# Side-chain substitutions in a minibinder against a helix-turn-helix protein

The binder covers a largely hydrophobic surface on a helix-turn-helix domain-containing protein from Aquabacterium sp. A7-Y. The surface runs from the target's N-terminal helix, across a loop and the helix that follows it, to the long helix near the C-terminus. All structures and binding effects described here come from computation, not experiment.

Target sequence: MDVVEAFGEVLRAERLQRQLTQGDLALRAGLHLQHISKIERGDSGPTLVTVFALADALELSVPALMELVVRKISSGRRASRDK

Starting minibinder, 94 residues: SKVTEKEKKEIYEFIKNLLSNYSPALLYVFLHFMVKFNGMDEEAAELFKIKYREDKGKSPKVREEFLDVIEDLYDVDEDFGKELEKILEEVENE

In silico complex, binder last:
């Protein structure tokens, strides 16, 4: 799984776990709704400035958020490799 | 849209201050973003160098782990991957 796709999936999962709409997250992070939507779909890779804003909006540290991305990538690789 | 020089410095210092605690996989994710989306190739190379210099000799598998990072970053940016290979060999010969 590509890093950008994995980030988008992690972002969506963490947002939904907190019962936030994409609009709620956009408001918290100071970003446009369309930007959140593109990131979650893997259509746009965020700058690290944007990553910092998203982590703050989710009340996660940046390393904690990126560790979830690491886990998403590793899980996909293991599934592919295991068979 | 673009990451300013001030923001690049702040990002670099943030990552550097936590670098000792990063696994090679976490390092890869940060370097990927720095190179692909932030125009921070020089900063990314410096962090790789610092981390490898710090970690070599701690375990017989460290070199292999960092070669895996280089291989993954070749897929992101071939020229950057080549730069990291040069850095790895430079640090090995210190």
């Amino acid at each position: 799984m590509d890093v950008v796709e994995a980030f988008g999936e992690v972002l969506r999962a963490e947002r939904l776990q907190r019962q936030l709409t994409q609009g709620d997250l956009a408001l918290r992070a100071g970003l446009h709704l369309q930007h959140i939507s593109k990131i979650e779909r893997g259509d746009s890779g965020p700058t690290l400035v944007t990553v910092f804003a998203l982590a703050d909006a989710l009340e996660l540290s940046v390393p904690a958020l990126m560790e979830l991305v690491v886990r998403k990538i590793s899980s996909g690789r293991r599934a592919s490799r295991d068979k | 849209s673009k990451v300013t020089e001030k923001e690049k410095k702040e990002i670099y210092e943030f990552i550097k201050n936590l670098l000792s605690n990063y696994s090679p996989a976490l390092l890869y994710v940060f370097l990927h973003f720095m190179v692909k989306f932030n125009g921070m190739d020089e900063e990314a190379a410096e962090l790789f160098k610092i981390k490898y210099r710090e970690d070599k000799g701690k375990s017989p598998k460290v070199r292999e782990e960092f070669l895996d990072v280089i291989e993954d970053l070749y897929d992101v940016d071939e020229d950057f991957g080549k730069e990291l290979e040069k850095i790895l060999e430079e640090v090995e010969n210190e």

In the starting model, binder helix 1 lies against target Leu48, Val49, Phe52, Val62 and Pro63. Helix 2 stretches from target Val70 and Met66 to Val3, Val4 and Pro46. Binder Asn38 sits in the loop just beyond, while Asp72 in helix 4 forms a salt bridge with target Arg77. Substitutions always refer to the binder, and each candidate is built on and compared with the current lead, initially the starting design.

## F37Y

F37Y performs about as well as the starting design in silico and is not kept. Phe37, at the end of helix 2, rests on target Val4, Gly45 and Pro46. Tyrosine retains Val4 and Gly45 but loses Pro46, and its added hydroxyl brings no evident benefit in this setting.

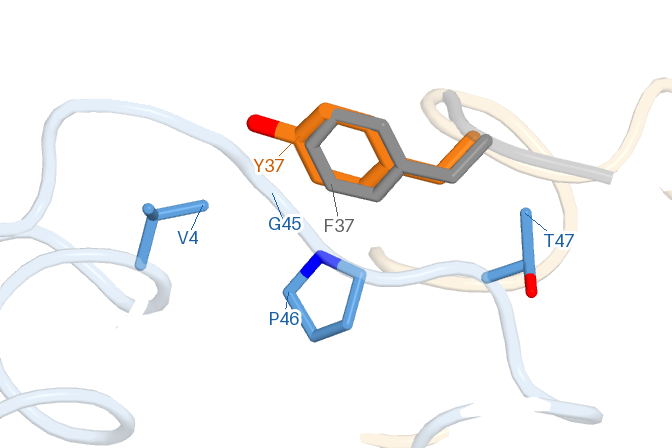
F37Y beside target Val4, Gly45, Pro46 and Thr47, with the old side chain gray, the new one orange and target residues blue. The close-ups each come from a single predicted structure, whose polar contacts are dashed; the text follows the consensus of the predictions, so the two can differ.

## S1D/A25V/N38I

The S1D/A25V/N38I candidate is expected to be a far weaker binder, and no reliable complex is modelled. Previously, Ser1 grazed target Thr47, Ala25 met Val70, and Asn38 lay against Thr47 and Leu48, hydrogen-bonding to the Leu48 backbone. Isoleucine cannot make that side-chain bond, although the other substitutions may also contribute.

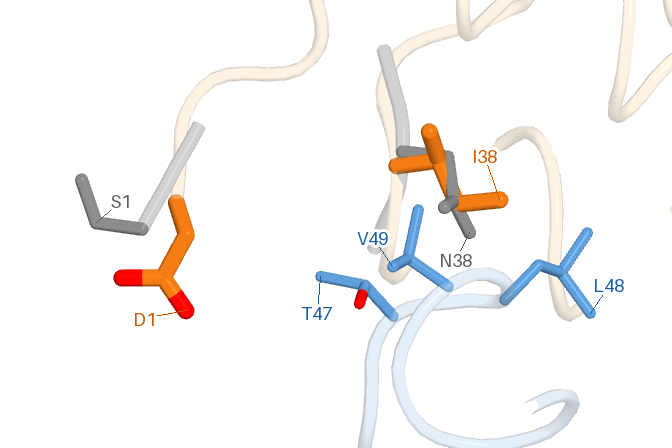
N38I and S1D, overlaid on the earlier pose, near target Thr47, Leu48 and Val49.

## N38M

On its own, N38M underperforms severely in silico, leaving the binder's placement uncertain. Methionine replaces the amide that bonded to the target's Leu48 backbone with a flexible, nonpolar chain. The starting design plausibly relies on that bond to position this loop.

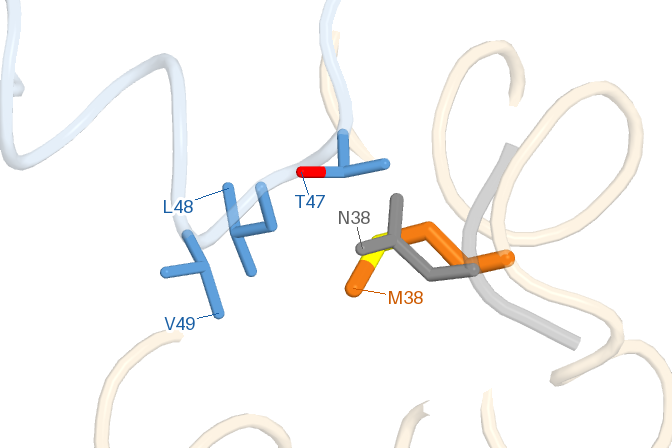
N38M with target Thr47, Leu48 and Val49.

## Y22R/L26A/D72E

Much weaker binding is predicted for Y22R/L26A/D72E. Loop residue 22 trades a marginal contact with target Pro63 for a salt bridge to Glu67, and Glu72 preserves the bridge to Arg77. However, Leu26 in helix 2 covered target Met66 and Val70, whereas alanine only brushes Val70. Binder Val3, Glu7 and Ala25 also lose contacts. The extra charge pair apparently cannot offset the lost packing.

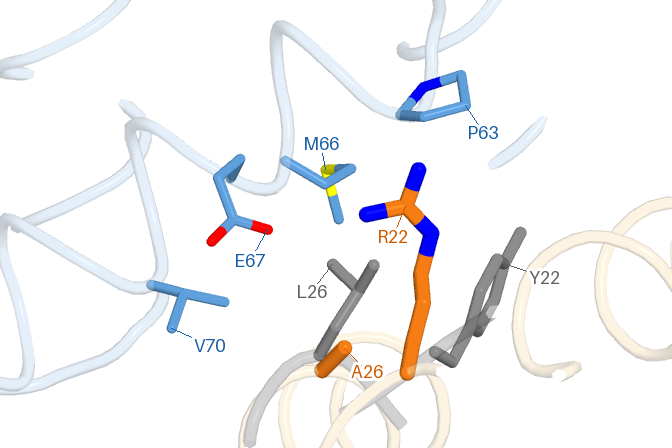
L26A and Y22R among target Pro63, Met66, Glu67 and Val70.

## E7I/M34D/F37T

E7I/M34D/F37T falls far below the current lead in silico and yields no dependable pose. Glu7 lay against target Val49, Met34 skimmed Leu48, and Phe37 covered Val4, Gly45 and Pro46. Removing the ring and placing a charge near a leucine could both hurt, but their effects cannot be separated.

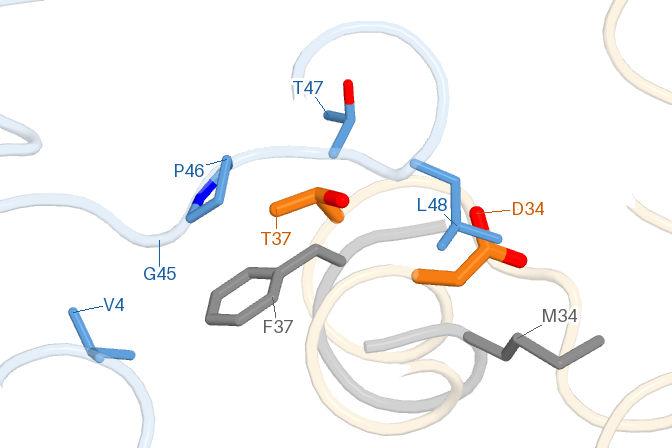
F37T and M34D near target Val4, Gly45, Pro46 and Leu48.

## H32Y

H32Y outperforms the starting design in silico and becomes the current lead. His32 in helix 2 touched only target Val3, while tyrosine reaches both Val3 and Val4. The larger ring probably covers these nonpolar side chains more fully.

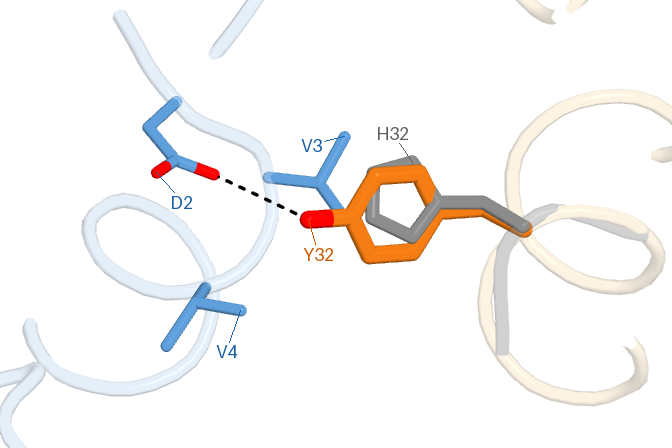
H32Y beside target Asp2, Val3 and Val4.

## N38E

With N38E, the binder is expected to be weaker than the current lead. Glutamate keeps the contacts with target Thr47 and Leu48, including the backbone hydrogen bond. Elsewhere, binder Val3 loses Thr47 and Phe37 loses Pro46, suggesting that the longer, charged side chain disturbs nearby packing.

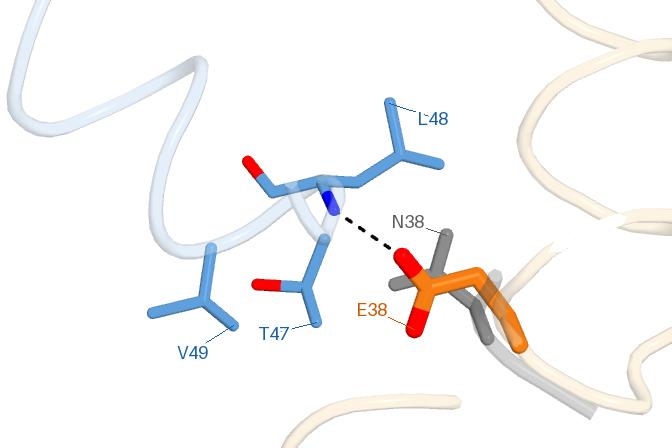
N38E with target Thr47, Leu48 and Val49.

## A25G

Predicted binding is essentially unchanged by A25G, which is not adopted. Alanine's methyl group, early in helix 2, rested on target Val70, and glycine scarcely reaches it. That contact seems to contribute little.

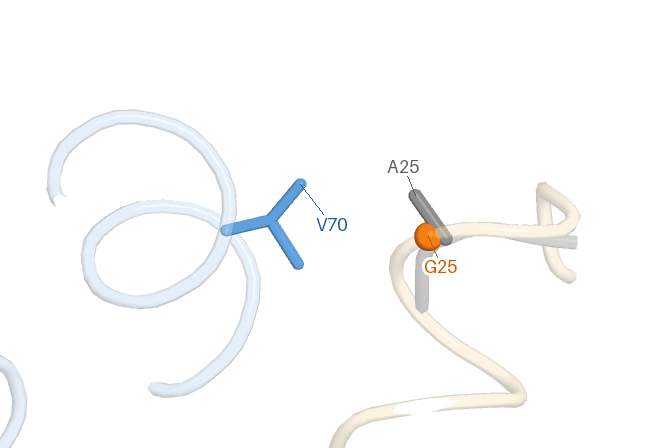
A25G opposite target Val70.

## V3K/F33I/N38L

V3K/F33I/N38L underperforms by a wide margin in silico, with no trustworthy placement on the target. Phe33 in helix 2 spanned target Val3, Phe7, Pro46, Leu48 and Met66, a hollow that isoleucine is unlikely to fill as well. The candidate also replaces binder Val3, which touched Thr47, and removes the Asn38 amide, so the cause is ambiguous.

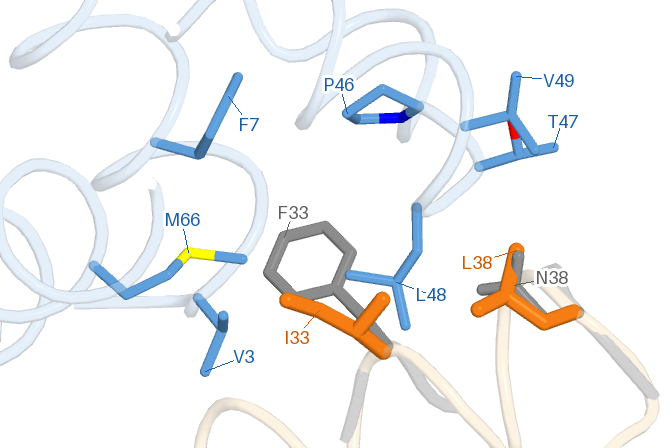
F33I and N38L, overlaid on the earlier pose, with target Val3, Phe7, Pro46, Leu48 and Met66.

## F14M/L26R/D72E

A much weaker binder is expected from F14M/L26R/D72E, whose position on the target is unresolved. Phe14 in helix 1 contacted target Phe52, Val62 and Pro63, and Asp72 paired with Arg77. Their replacements are fairly conservative, so suspicion falls on the charged arginine introduced where Leu26 covered Met66 and Val70.

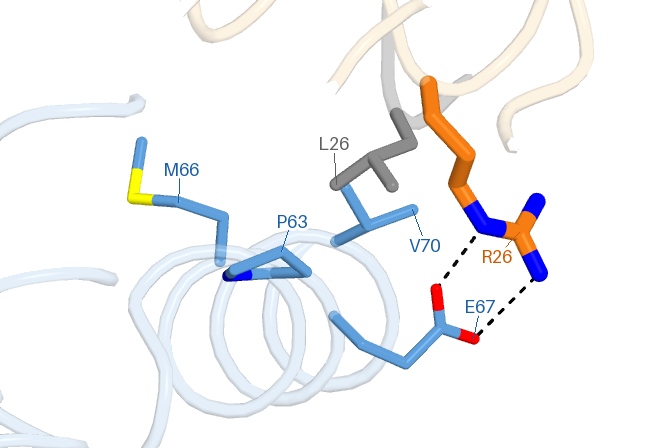
L26R near target Pro63, Met66, Glu67 and Val70.

## Y22F/F37Y/N38M

Y22F/F37Y/N38M is expected to be a stronger binder and takes over as the current lead, retaining Tyr32. Residue 22 gives up its faint contact with target Pro63. Tyr37 covers Val4, Gly45 and Pro46, and Met38 lies against Thr47 and Leu48 without the former hydrogen bond. Binder Val3 and Ile11 now reach target Val49, and Phe30 reaches Leu48.

Broader nonpolar packing may compensate for the missing bond. Since F37Y alone was neutral and N38M alone very unfavorable in the starting design, the gain appears to depend on the surrounding sequence.

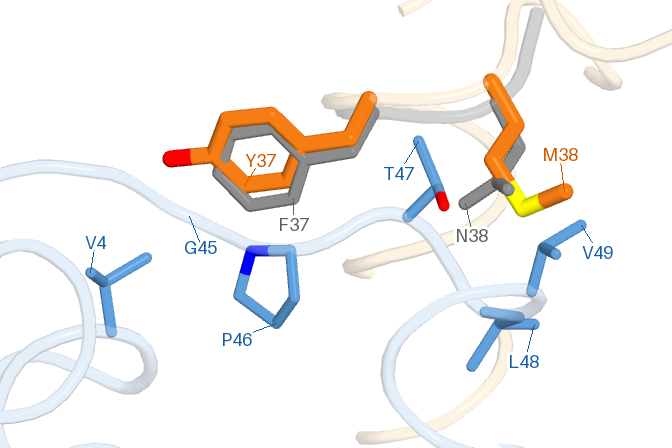
F37Y and N38M along target Val4, Gly45, Pro46, Thr47 and Leu48.

## F30M

F30M sharply underperforms the current lead in silico. Phe30, midway along helix 2, joins target Leu48, Val62 and Met66. Methionine loses Val62, and neighboring binder Val29 loses Met66. Hydrophobicity alone seems insufficient here, and the ring's breadth and rigidity probably matter.

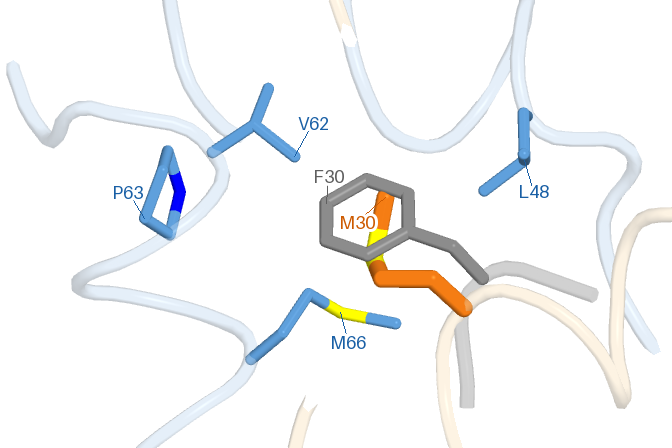
F30M among target Leu48, Val62, Pro63 and Met66.

## F14V/A25Y/D72W

F14V/A25Y/D72W roughly matches the current lead in silico and is set aside. Val14 keeps target Phe52 but loses Val62 and Pro63. Tyr25 adds Arg78 to its Val70 contact, Trp72 lies against Arg77 in place of the salt bridge, and binder Met34 settles onto Leu48. Gains and losses may cancel.

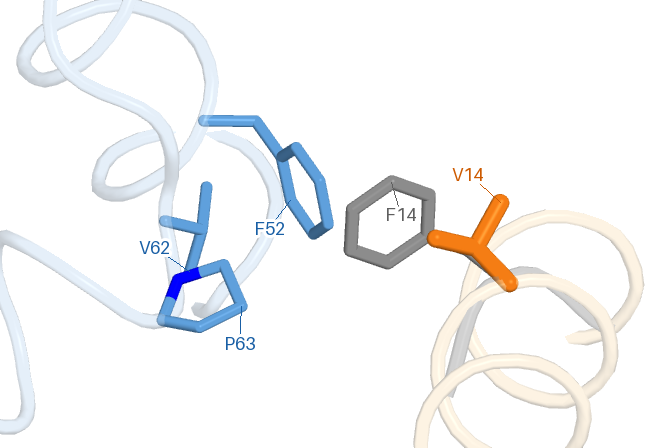
F14V with target Phe52, Val62 and Pro63.

## F30Y/F33V/Y37F

Binding is predicted to be far weaker with F30Y/F33V/Y37F, and no convincing complex emerges. The candidate adds a hydroxyl to the ring facing target Leu48, Val62 and Met66, shrinks the residue spanning Phe7 and Pro46, and removes the hydroxyl near Gly45. Any of these helix 2 changes could be responsible.

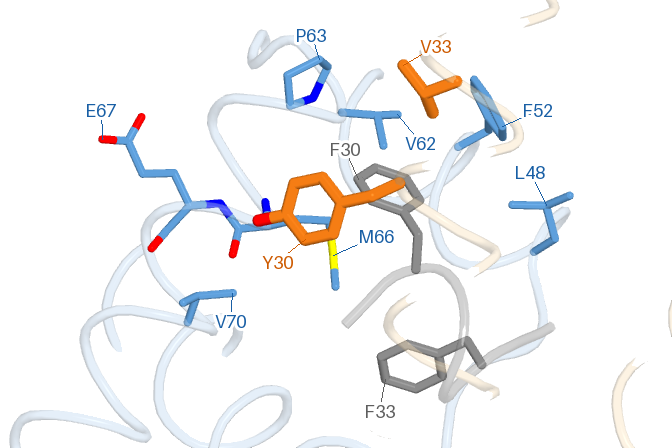
F30Y and F33V near target Leu48, Phe52, Val62 and Met66.

## F14L/M34I/D72N

The F14L/M34I/D72N candidate also underperforms heavily in silico, without a credible pose. It removes the ring beside target Phe52, puts a branched residue near Leu48, and neutralizes the partner of Arg77. The previous candidate with Val14 tolerated losing both that ring and that salt bridge, so these contacts do not readily explain the drop.

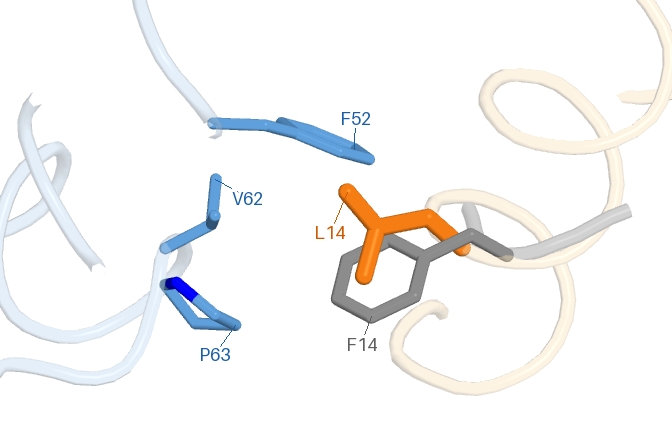
F14L, overlaid on the earlier pose, beside target Phe52, Val62 and Pro63.

## Y37F

Reverting residue 37 alone, through Y37F, gives a binder expected to be much weaker, with no well-defined pose. Only a hydroxyl is removed from the ring on target Val4, Gly45 and Pro46. Tyrosine therefore matters in this Met38-containing design, although it made little difference alongside Asn38. The contacts do not reveal why.

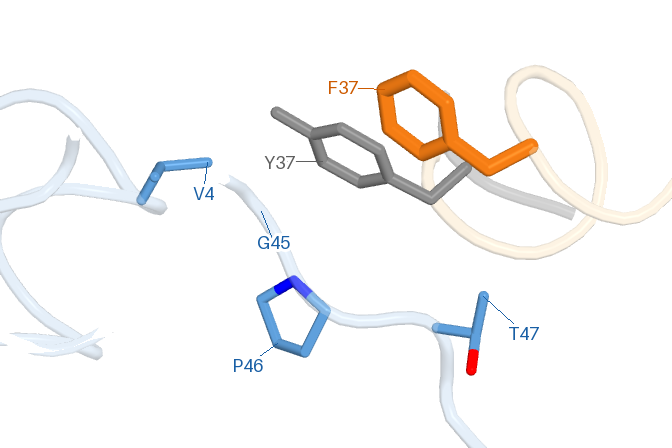
Y37F, overlaid on the earlier pose, with target Val4, Gly45, Pro46 and Thr47.

## Y37F/M38D/I50K

Y37F/M38D/I50K underperforms greatly in silico, and the binder shifts on the target. Phe37 retains only Gly45, while Asp38 has no lasting hold on Thr47 or Leu48. Residue 50 in helix 3 makes no stable target contact before or after. Binder Val3 and Ile11 lose Val49, and Phe14 loses Pro63. Y37F was damaging by itself, so the roles of the new charges remain unclear.

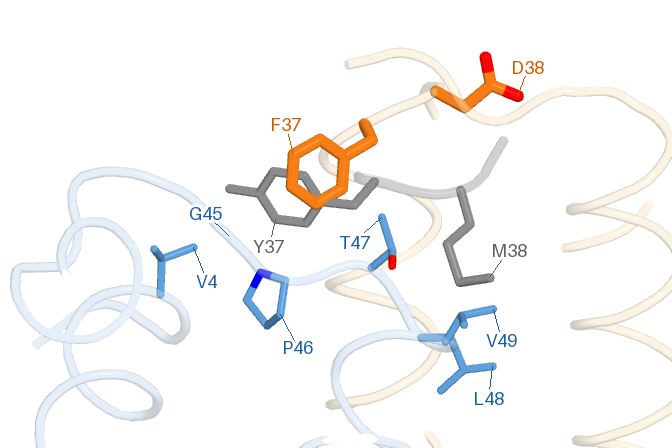
Y37F and M38D along target Val4, Gly45, Pro46, Thr47 and Leu48.

## F14Y

F14Y leaves predicted binding about level, and the current lead stands. Tyrosine keeps target Phe52 while losing Val62 and Pro63, much as valine did. Those lost contacts appear dispensable.

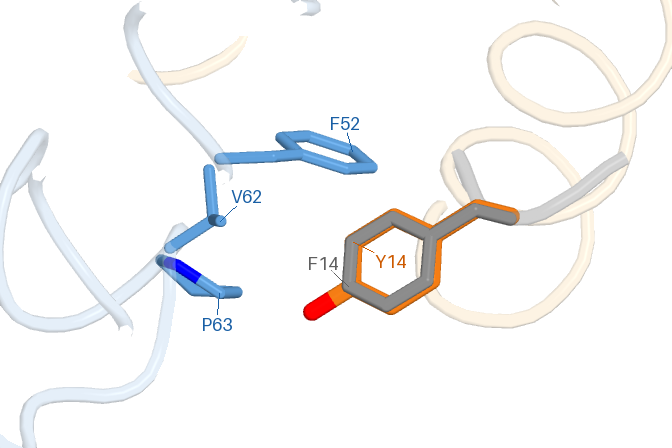
F14Y with target Phe52, Val62 and Pro63.

## V3I/L26K/Y28F

V3I/L26K/Y28F is expected to bind far more weakly and cannot be placed with confidence. Binder Val3 touched target Thr47 and Val49, and Tyr28 touched target Val3. Both changes are modest beside introducing lysine over Met66 and Val70, which is the likeliest, though unproven, cause.

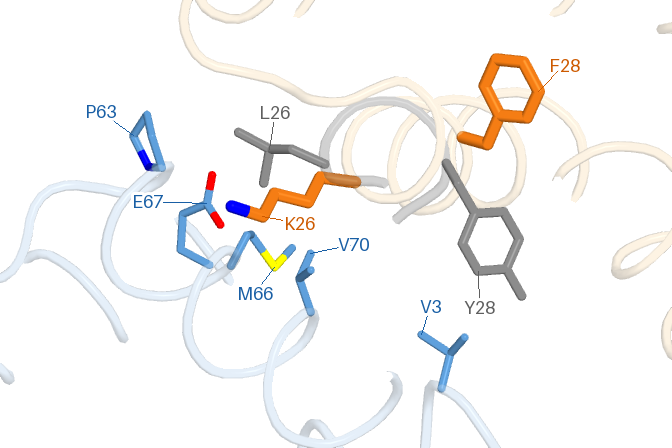
L26K and Y28F, overlaid on the earlier pose, near target Val3, Met66, Glu67 and Val70.

## The final design and the target's preferences

The best design overall carries Y22F/H32Y/F37Y/N38M. It far outperforms the starting design in silico, and its interface is predicted with confidence.

Final sequence: SKVTEKEKKEIYEFIKNLLSNFSPALLYVFLYFMVKYMGMDEEAAELFKIKYREDKGKSPKVREEFLDVIEDLYDVDEDFGKELEKILEEVENE

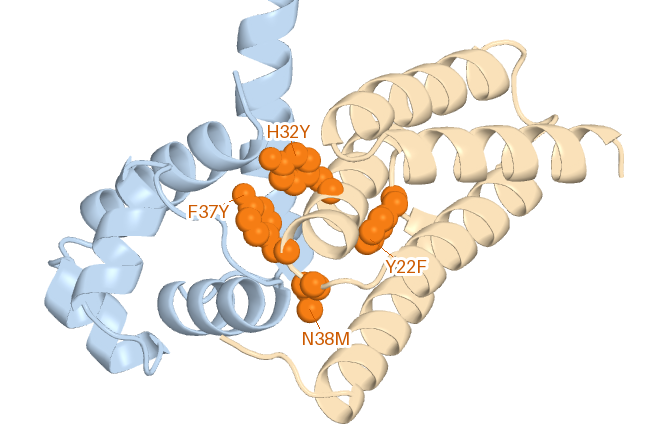
The whole final complex, with the target pale blue, the binder pale orange and side chains that differ from the start as orange spheres.

The predictions favor a continuous hydrophobic and aromatic face on binder helix 2. Phe30 suits target Leu48, Val62 and Met66 better than methionine does, and Tyr32 suits Val3 and Val4 better than histidine. Leu26 over Met66 and Val70, and Phe33 between Phe7, Pro46 and Leu48, also appear worth preserving, though they were only changed alongside other residues.

At the target's Gly45–Thr47 loop and adjoining Leu48, the models favor Tyr37 together with Met38. With Phe37, asparagine is the best residue tried at position 38. Binder Val3, Glu7 and Ile11 add packing around target Val49. There is more latitude at positions 14 and 25, and the salt bridge from Asp72 may be replaceable.

The predictions argue against shrinking or charging residue 26, replacing the phenylalanines at 30 and 33, placing an acidic residue at 38, and pairing Met38 with Phe37.